The target is an NB-ARC domain-containing protein from Brassicaceae.

Target sequence: MPCLEKLLQLKEVILKRKSFCGRRMVCSKGGFPQLQKLDFYRLEEWEELIVEEGSMPLLHTLTIDSCPKLKELPDGLRFITSLKSLAFYNMGKRWEKRLSNGGKDYYKVQHIPYVIIR

Starting minibinder sequence: DSVSDKNASEIVEKIALKLMEIVKKGEKPEKLSKEVAKELGIPSEFTLIPRKVGKNDKYYEAKLYFKGLLIATILADTKDSSLKITFEANGVSN

The predicted pose of the binder on its target:
Amino acid sequence: MPCLEKLLQLKEVILKRKSFCGRRMVCSKGGFPQLQKLDFYRLEEWEELIVEEGSMPLLHTLTIDSCPKLKELPDGLRFITSLKSLAFYNMGKRWEKRLSNGGKDYYKVQHIPYVIIR
Amino acid sequence: DSVSDKNASEIVEKIALKLMEIVKKGEKPEKLSKEVAKELGIPSEFTLIPRKVGKNDKYYEAKLYFKGLLIATILADTKDSSLKITFEANGVSN
Repeated sequence: MPCLEKLLQLKEVILKRKSFCGRRMVCSKGGFPQLQKLDFYRLEEWEELIVEEGSMPLLHTLTIDSCPKLKELPDGLRFITSLKSLAFYNMGKRWEKRLSNGGKDYYKVQHIPYVIIR
Repeated sequence: DSVSDKNASEIVEKIALKLMEIVKKGEKPEKLSKEVAKELGIPSEFTLIPRKVGKNDKYYEAKLYFKGLLIATILADTKDSSLKITFEANGVSN
């Protein structure tokens, strides 16, 4: 990801199964300046997303599908005020309570108009 | 024979930058040739297949293969050179 995050014209990134085998992904301050859509699909070993404040300032849509080892949403999501849609597919029912009002992760996503958990 | 996530990202970045350059110059996607791939330092185990796609050739596409396995698809919009990158399901395994 560090190599790609400086591409000024990169608007969409999709990471499909086995394309990323690492446990930890970092989105650095000032990275992905034009990114609008970010999709994670079946990343079976991926455990952590770190988002620094000022990363992905134009991100509109974040989708996480079938990533069973993801432990936490990054605290830094609270700074991405452009984010309009967060979709969790096949992530397990534990995320419904965690992301709902009163849940421990609600503060990370309360600014997002459309939060979909299926 | 394996490709790490970091090495794949570096190769994809080099291809994306070159593809954007080709689009901006109005050149054919086939300018992303085997010789250019070698100049970019892309190992010979990779195969790079460029083409025009979409209605009215809206996109230049580069598909990157490692020993026959599709590992990434890079699209550059011919109007504004914006990029979409998909890292495919058949990535490198150990």

All structures and binding effects described here are predicted by computation, and none has been measured.

## Trial 1: Met20Val

Computationally, the binder carrying Met20Val binds better than the starting design, which is the first baseline. In binder helix 1, both side chains rest against target Gln9. Farther away, binder Asn90 gains packing and a hydrogen bond to the backbone of target Lys18, while binder Ala89 loses contact with target Arg17. The less flexible valine may cost less to hold in place, though the local contacts do not settle the cause. Val20 is carried forward.

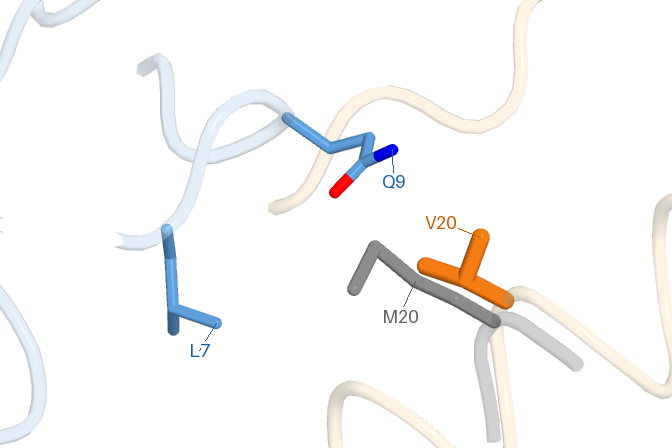
Met20Val beside target Leu7 and Gln9, with the old side chain in gray, the new one in orange and target residues in blue. Dashes in these pictures mark polar contacts in a single prediction; the text counts only contacts that most of the models share.

## Trial 2: Ser9Phe

If Ser9Phe is made, predicted binding is comparable to the baseline's. Serine in helix 1 only grazes target Met1, Cys3 and Leu4, whereas phenylalanine reaches target Leu15 and Phe20. The added hydrophobic contact brings no clear benefit, so Ser9 stays.

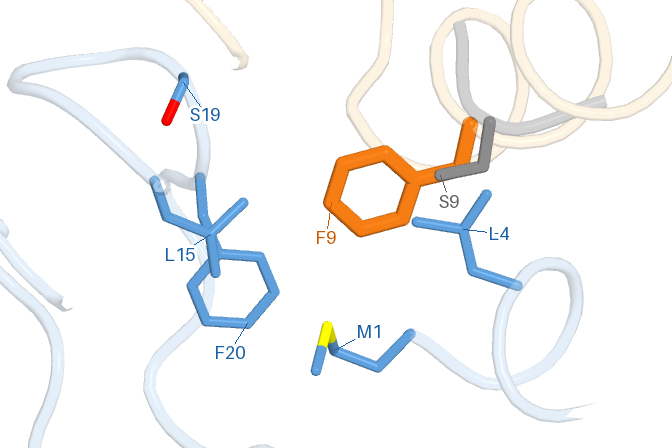
Ser9Phe with target Met1, Leu4, Leu15 and Phe20.

## Trial 3: Lys84Glu

This variant carries Lys84Glu and is predicted to bind far worse than the baseline. Lys84, on binder strand 4, lies against target Glu12 and forms a salt bridge with it. The variant cannot be placed reliably on the target, so its contacts are unknown. Repulsion between neighboring glutamates is a plausible cause, and Lys84 is retained.

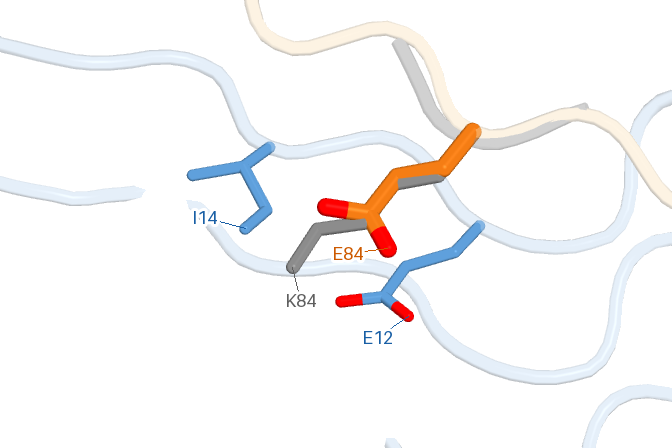
Lys84Glu near target Glu12 and Ile14, with the variant laid onto the earlier design's pose.

## Trial 4: Asn90Gln

The binder carrying Asn90Gln is computed to bind about as well as the baseline. Both amides pack against target Lys18 and Ser19 from a binder loop, but the longer glutamine lacks the hydrogen bond to the Lys18 backbone. That bond appears to contribute little. Asn90 remains.

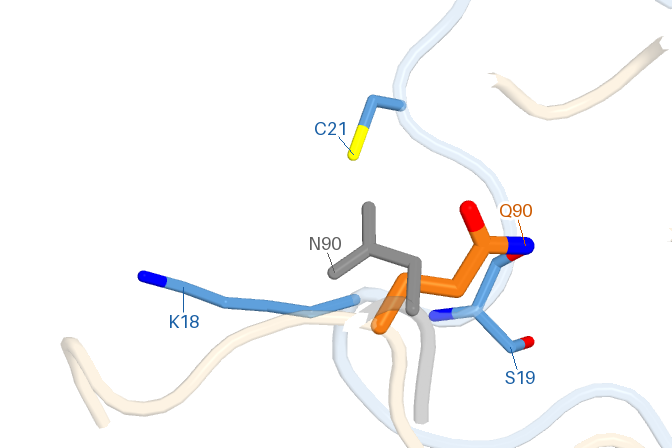
Asn90Gln with target Lys18, Ser19 and Cys21.

## Trial 5: Asp5Phe

With Asp5Phe, binding is expected to be better than the baseline's. Aspartate in helix 1 contacts target Phe20 and hydrogen-bonds to the backbone of target Cys21. Phenylalanine gives up that bond but extends its packing to target Met1 and Leu15. Binder Ser9 also settles against target Leu4, while binder Asn90 loses its hold on target Lys18. An aromatic ring probably suits this hydrophobic patch better than a carboxylate, which is costly to remove from water. Phe5 joins the baseline.

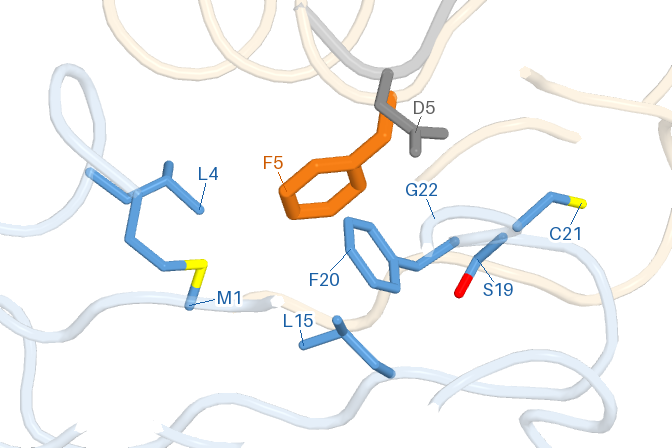
Asp5Phe among target Met1, Leu15, Phe20 and Cys21.

## Trial 6: Phe5Thr

Here the binder carries Phe5Thr, which underperforms the baseline in predicted binding. Threonine keeps the contact with target Phe20 but not those with Met1 and Leu15, and binder Ser9 comes away from target Leu4. A small, partly polar side chain seems unable to cover the patch. Phe5 stays.

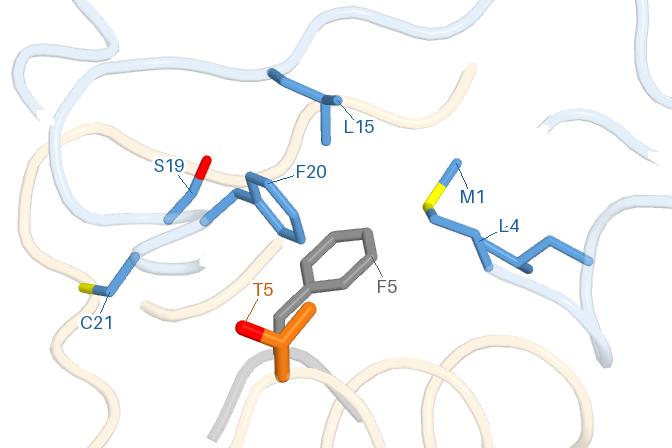
Phe5Thr with target Met1, Leu4, Leu15 and Phe20.

## Trial 7: Glu10Gln

Computationally, the Glu10Gln variant binds comparably to the baseline. Either side chain in helix 1 leans on target Cys3, which suggests that this contact does not depend on the negative charge. Glu10 is kept.

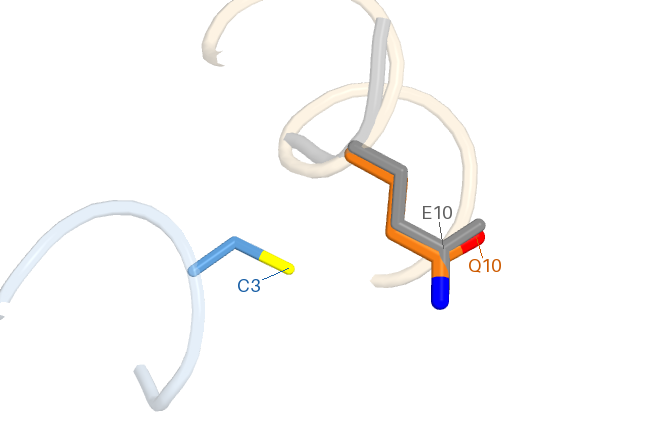
Glu10Gln next to target Cys3.

## Trial 8: Ala89Trp

If Ala89Trp is made, binding is expected to stay near the baseline's. In the current baseline, this loop alanine sits against target Lys16 and Arg17, while tryptophan meets target Lys18 instead. The large ring appears only to trade contacts along a charged loop, and it is not adopted.

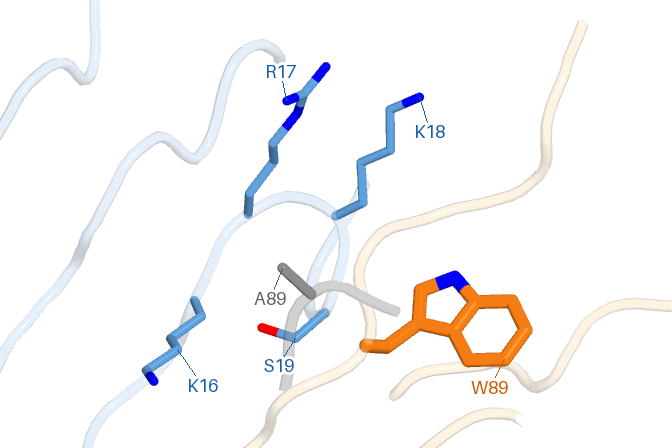
Ala89Trp alongside target Lys16, Arg17, Lys18 and Ser19.

## Trial 9: Asn94Ser

This binder carries Asn94Ser and matches the baseline in modelled binding. Asparagine at the binder's C-terminus has no lasting contact with the target, and serine only brushes target Cys21. With so little interaction either way, the position probably matters little. Asn94 remains.

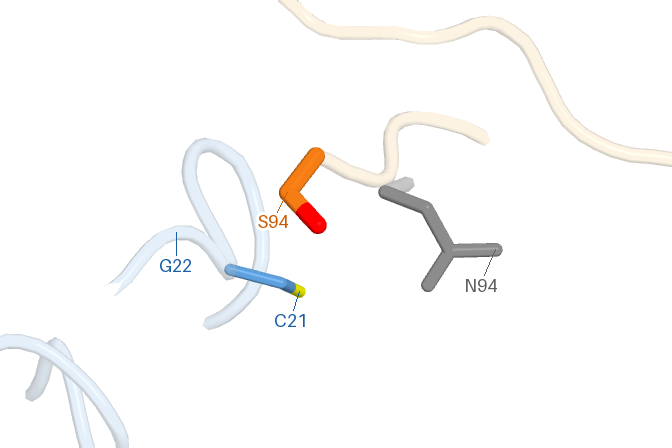
Asn94Ser near target Cys21 and Gly22.

## Trial 10: Leu17Ile

The binder carrying Leu17Ile is computed to bind much as the baseline does. Both isomers pack from helix 1 against target Leu7, so this hydrophobic contact seems tolerant of where the side chain branches. Leu17 stays.

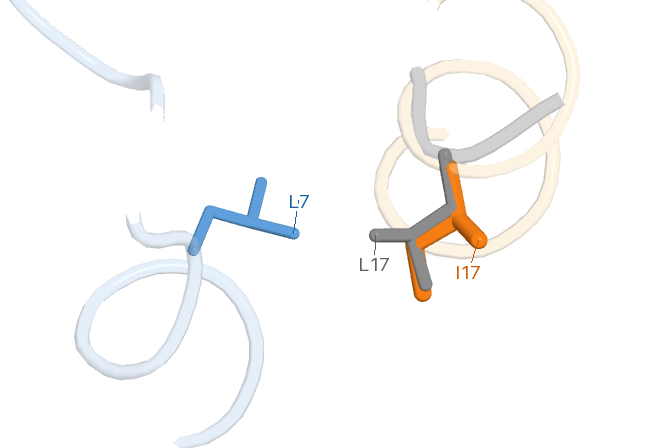
Leu17Ile beside target Leu7.

## Trial 11: Ser9Ile

With Ser9Ile, predicted binding is poorer than the baseline's. Serine now rests on target Leu4, and isoleucine contacts both Leu4 and Cys3. Binder Glu10 loses its own contact with target Cys3, while binder Phe5 picks up target Ser19. Size alone is an unlikely cause, since phenylalanine is tolerated here in trial 2, albeit with Asp5 still present. Branching close to the backbone may instead disturb how the helix sits. Ser9 is retained.

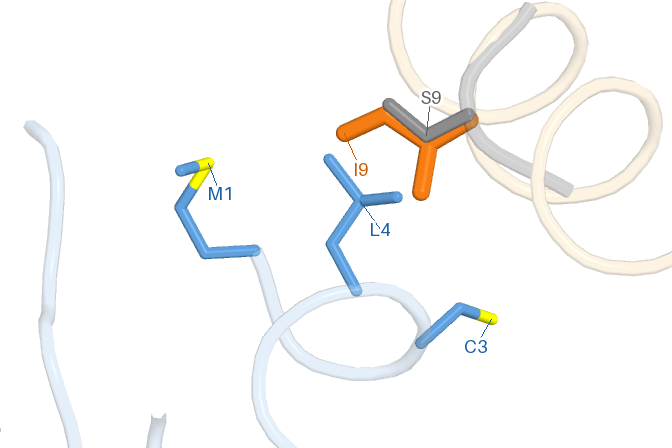
Ser9Ile with target Met1, Cys3 and Leu4.

## Trial 12: Phe5Val

This variant carries Phe5Val and is predicted to underperform the baseline in binding. Like threonine, valine touches target Phe20 but loses target Met1 and Leu15. Because valine is nonpolar, the result suggests that position 5 needs reach as well as hydrophobicity. The baseline keeps Phe5.

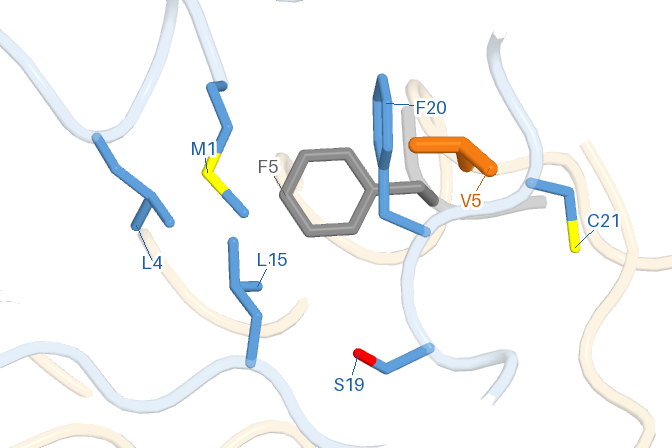
Phe5Val with target Met1, Leu15 and Phe20.

## Trial 13: Ser93Met

Computationally, the binder carrying Ser93Met binds on a par with the baseline. Neither residue in this terminal loop makes a persistent contact with the target, so the longer hydrophobic side chain apparently finds no partner. Ser93 stays.

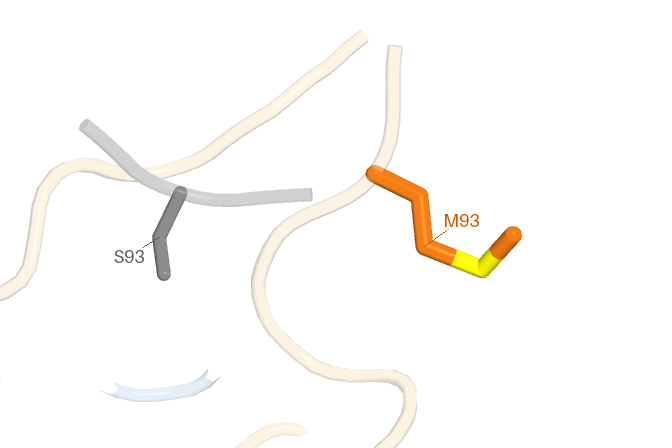
Ser93Met, with the old binder laid onto the new pose and no target residue close enough to draw.

## Trial 14: Ile85Thr

If Ile85Thr is made, binding is expected to be comparable to the baseline's. Both residues on strand 4 pack against target Leu10 and form backbone hydrogen bonds with target Glu12 and Ile14. Threonine shares isoleucine's strand-favoring β-branched shape, which may explain why the pairing survives the added polarity. Ile85 remains.

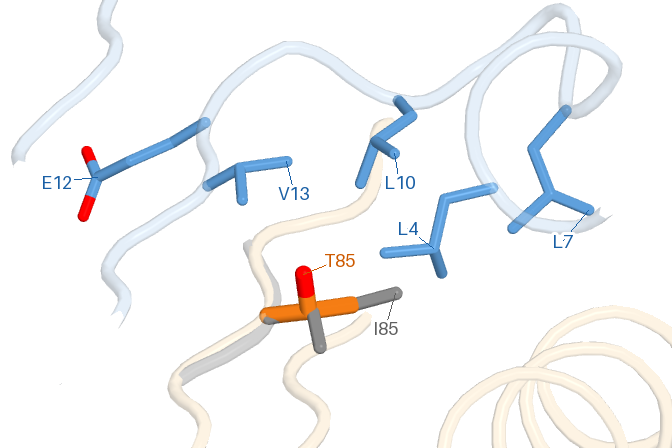
Ile85Thr among target Leu4, Leu7, Leu10, Glu12 and Val13.

## Trial 15: Thr86Ile

Here the binder carries Thr86Ile, which is predicted to bind about as well as the baseline. Either residue on strand 4 lies against target Ile14 and Lys16. A more hydrophobic β-branched side chain reaches no new partner, and Thr86 is kept.

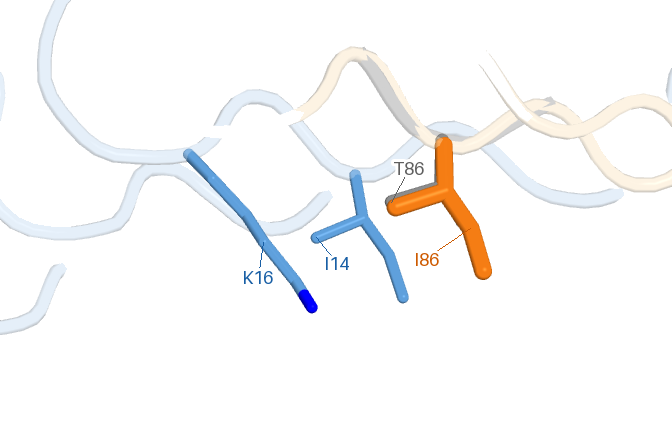
Thr86Ile beside target Ile14 and Lys16.

## Trial 16: Glu88Leu

The Glu88Leu variant is computed to bind comparably to the baseline. Glutamate, in the loop after strand 4, forms a salt bridge with target Lys16, whereas leucine only skims target Lys16, Arg17 and Ser19. The bridge between binder Lys84 and target Glu12 also disappears. Neither bridge seems essential, which supports repulsion, more than a lost bridge, as the explanation for Lys84Glu. Glu88 stays.

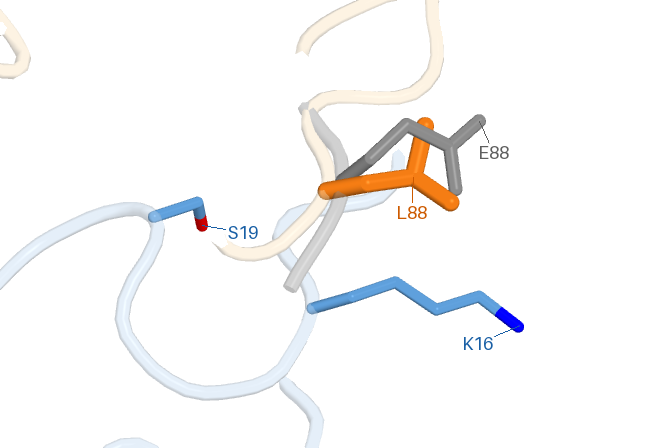
Glu88Leu near target Lys16 and Ser19.

## Trial 17: Ala89Gly

With Ala89Gly, predicted binding is better than the baseline's. Alanine packs against target Lys16 and Arg17, while glycine makes only glancing contact with target Arg17, Lys18 and Ser19. These contacts do not explain the gain. Glycine allows backbone angles that are unfavorable for both alanine and tryptophan, and may let the binder loop settle with less strain. Gly89 is carried forward.

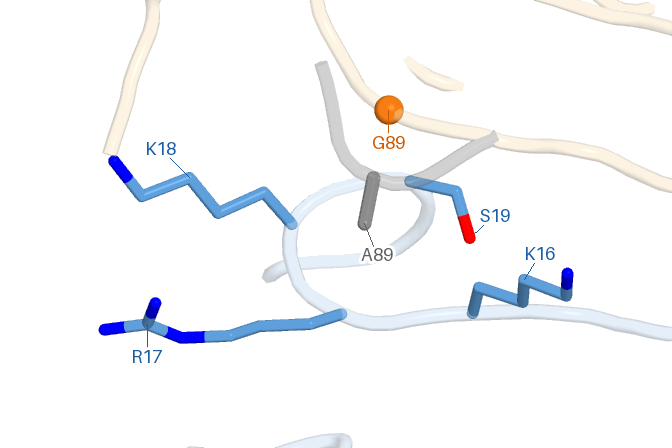
Ala89Gly alongside target Lys16, Arg17, Lys18 and Ser19.

## Trial 18: Leu83Arg

This binder carries Leu83Arg and falls far below the baseline in predicted binding. Leucine on strand 4 packs against target Gln9 and Leu10, and its backbone pairs with those of target Gln9, Lys11 and Glu12. Arginine gains a hydrogen bond to the backbone of target Leu8, but loses the Glu12 bond and the Gln9 packing. Binder Val20 also leaves target Gln9, while binder Val92 and Asn94 meet target Ser19 and Cys21, respectively. The long, charged side chain probably fits poorly beside target Leu10 and unsettles the strand pairing. Leu83 is retained.

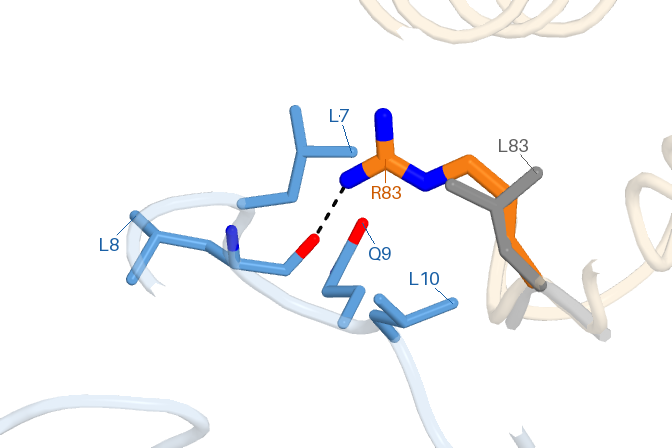
Leu83Arg with target Leu7, Leu8, Gln9 and Leu10.

## The resulting design

The best design in the series combines Asp5Phe, Met20Val and Ala89Gly, and is predicted to bind far better than the start, with a confidently modelled interface.

Final sequence: DSVSFKNASEIVEKIALKLVEIVKKGEKPEKLSKEVAKELGIPSEFTLIPRKVGKNDKYYEAKLYFKGLLIATILADTKDSSLKITFEGNGVSN

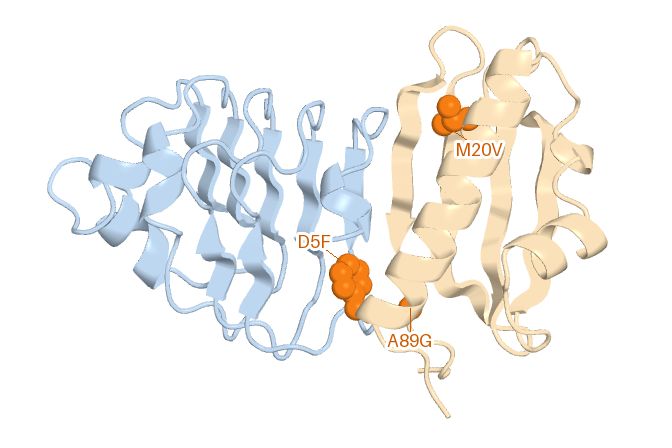
The whole final complex, with the target in pale blue, the binder in pale orange and side chains that differ from the start as orange spheres.

## What this target wants from a binder

The predictions favor a binder strand that pairs with the target backbone between Gln9 and Lys16, through binder positions 83, 85 and 87. Leucine suits position 83, isoleucine or threonine serves at 85, and Phe87, which no trial varies, covers target Leu4 and Leu15. Lysine suits binder position 84, opposite target Glu12.

On helix 1, they favor a large hydrophobic side chain at position 5, where phenylalanine spans target Met1, Leu15 and Phe20. Serine suffices at binder position 9, leucine or isoleucine works at 17, and valine is preferred to methionine at 20. In the binder's terminal loop, glycine is favored at 89, while the mutations tried at 88, 90, 93 and 94 make little predicted difference.

The predictions argue most strongly against arginine at binder position 83 and glutamate at 84. They also disfavor isoleucine at 9 and short side chains at 5, whether polar or not.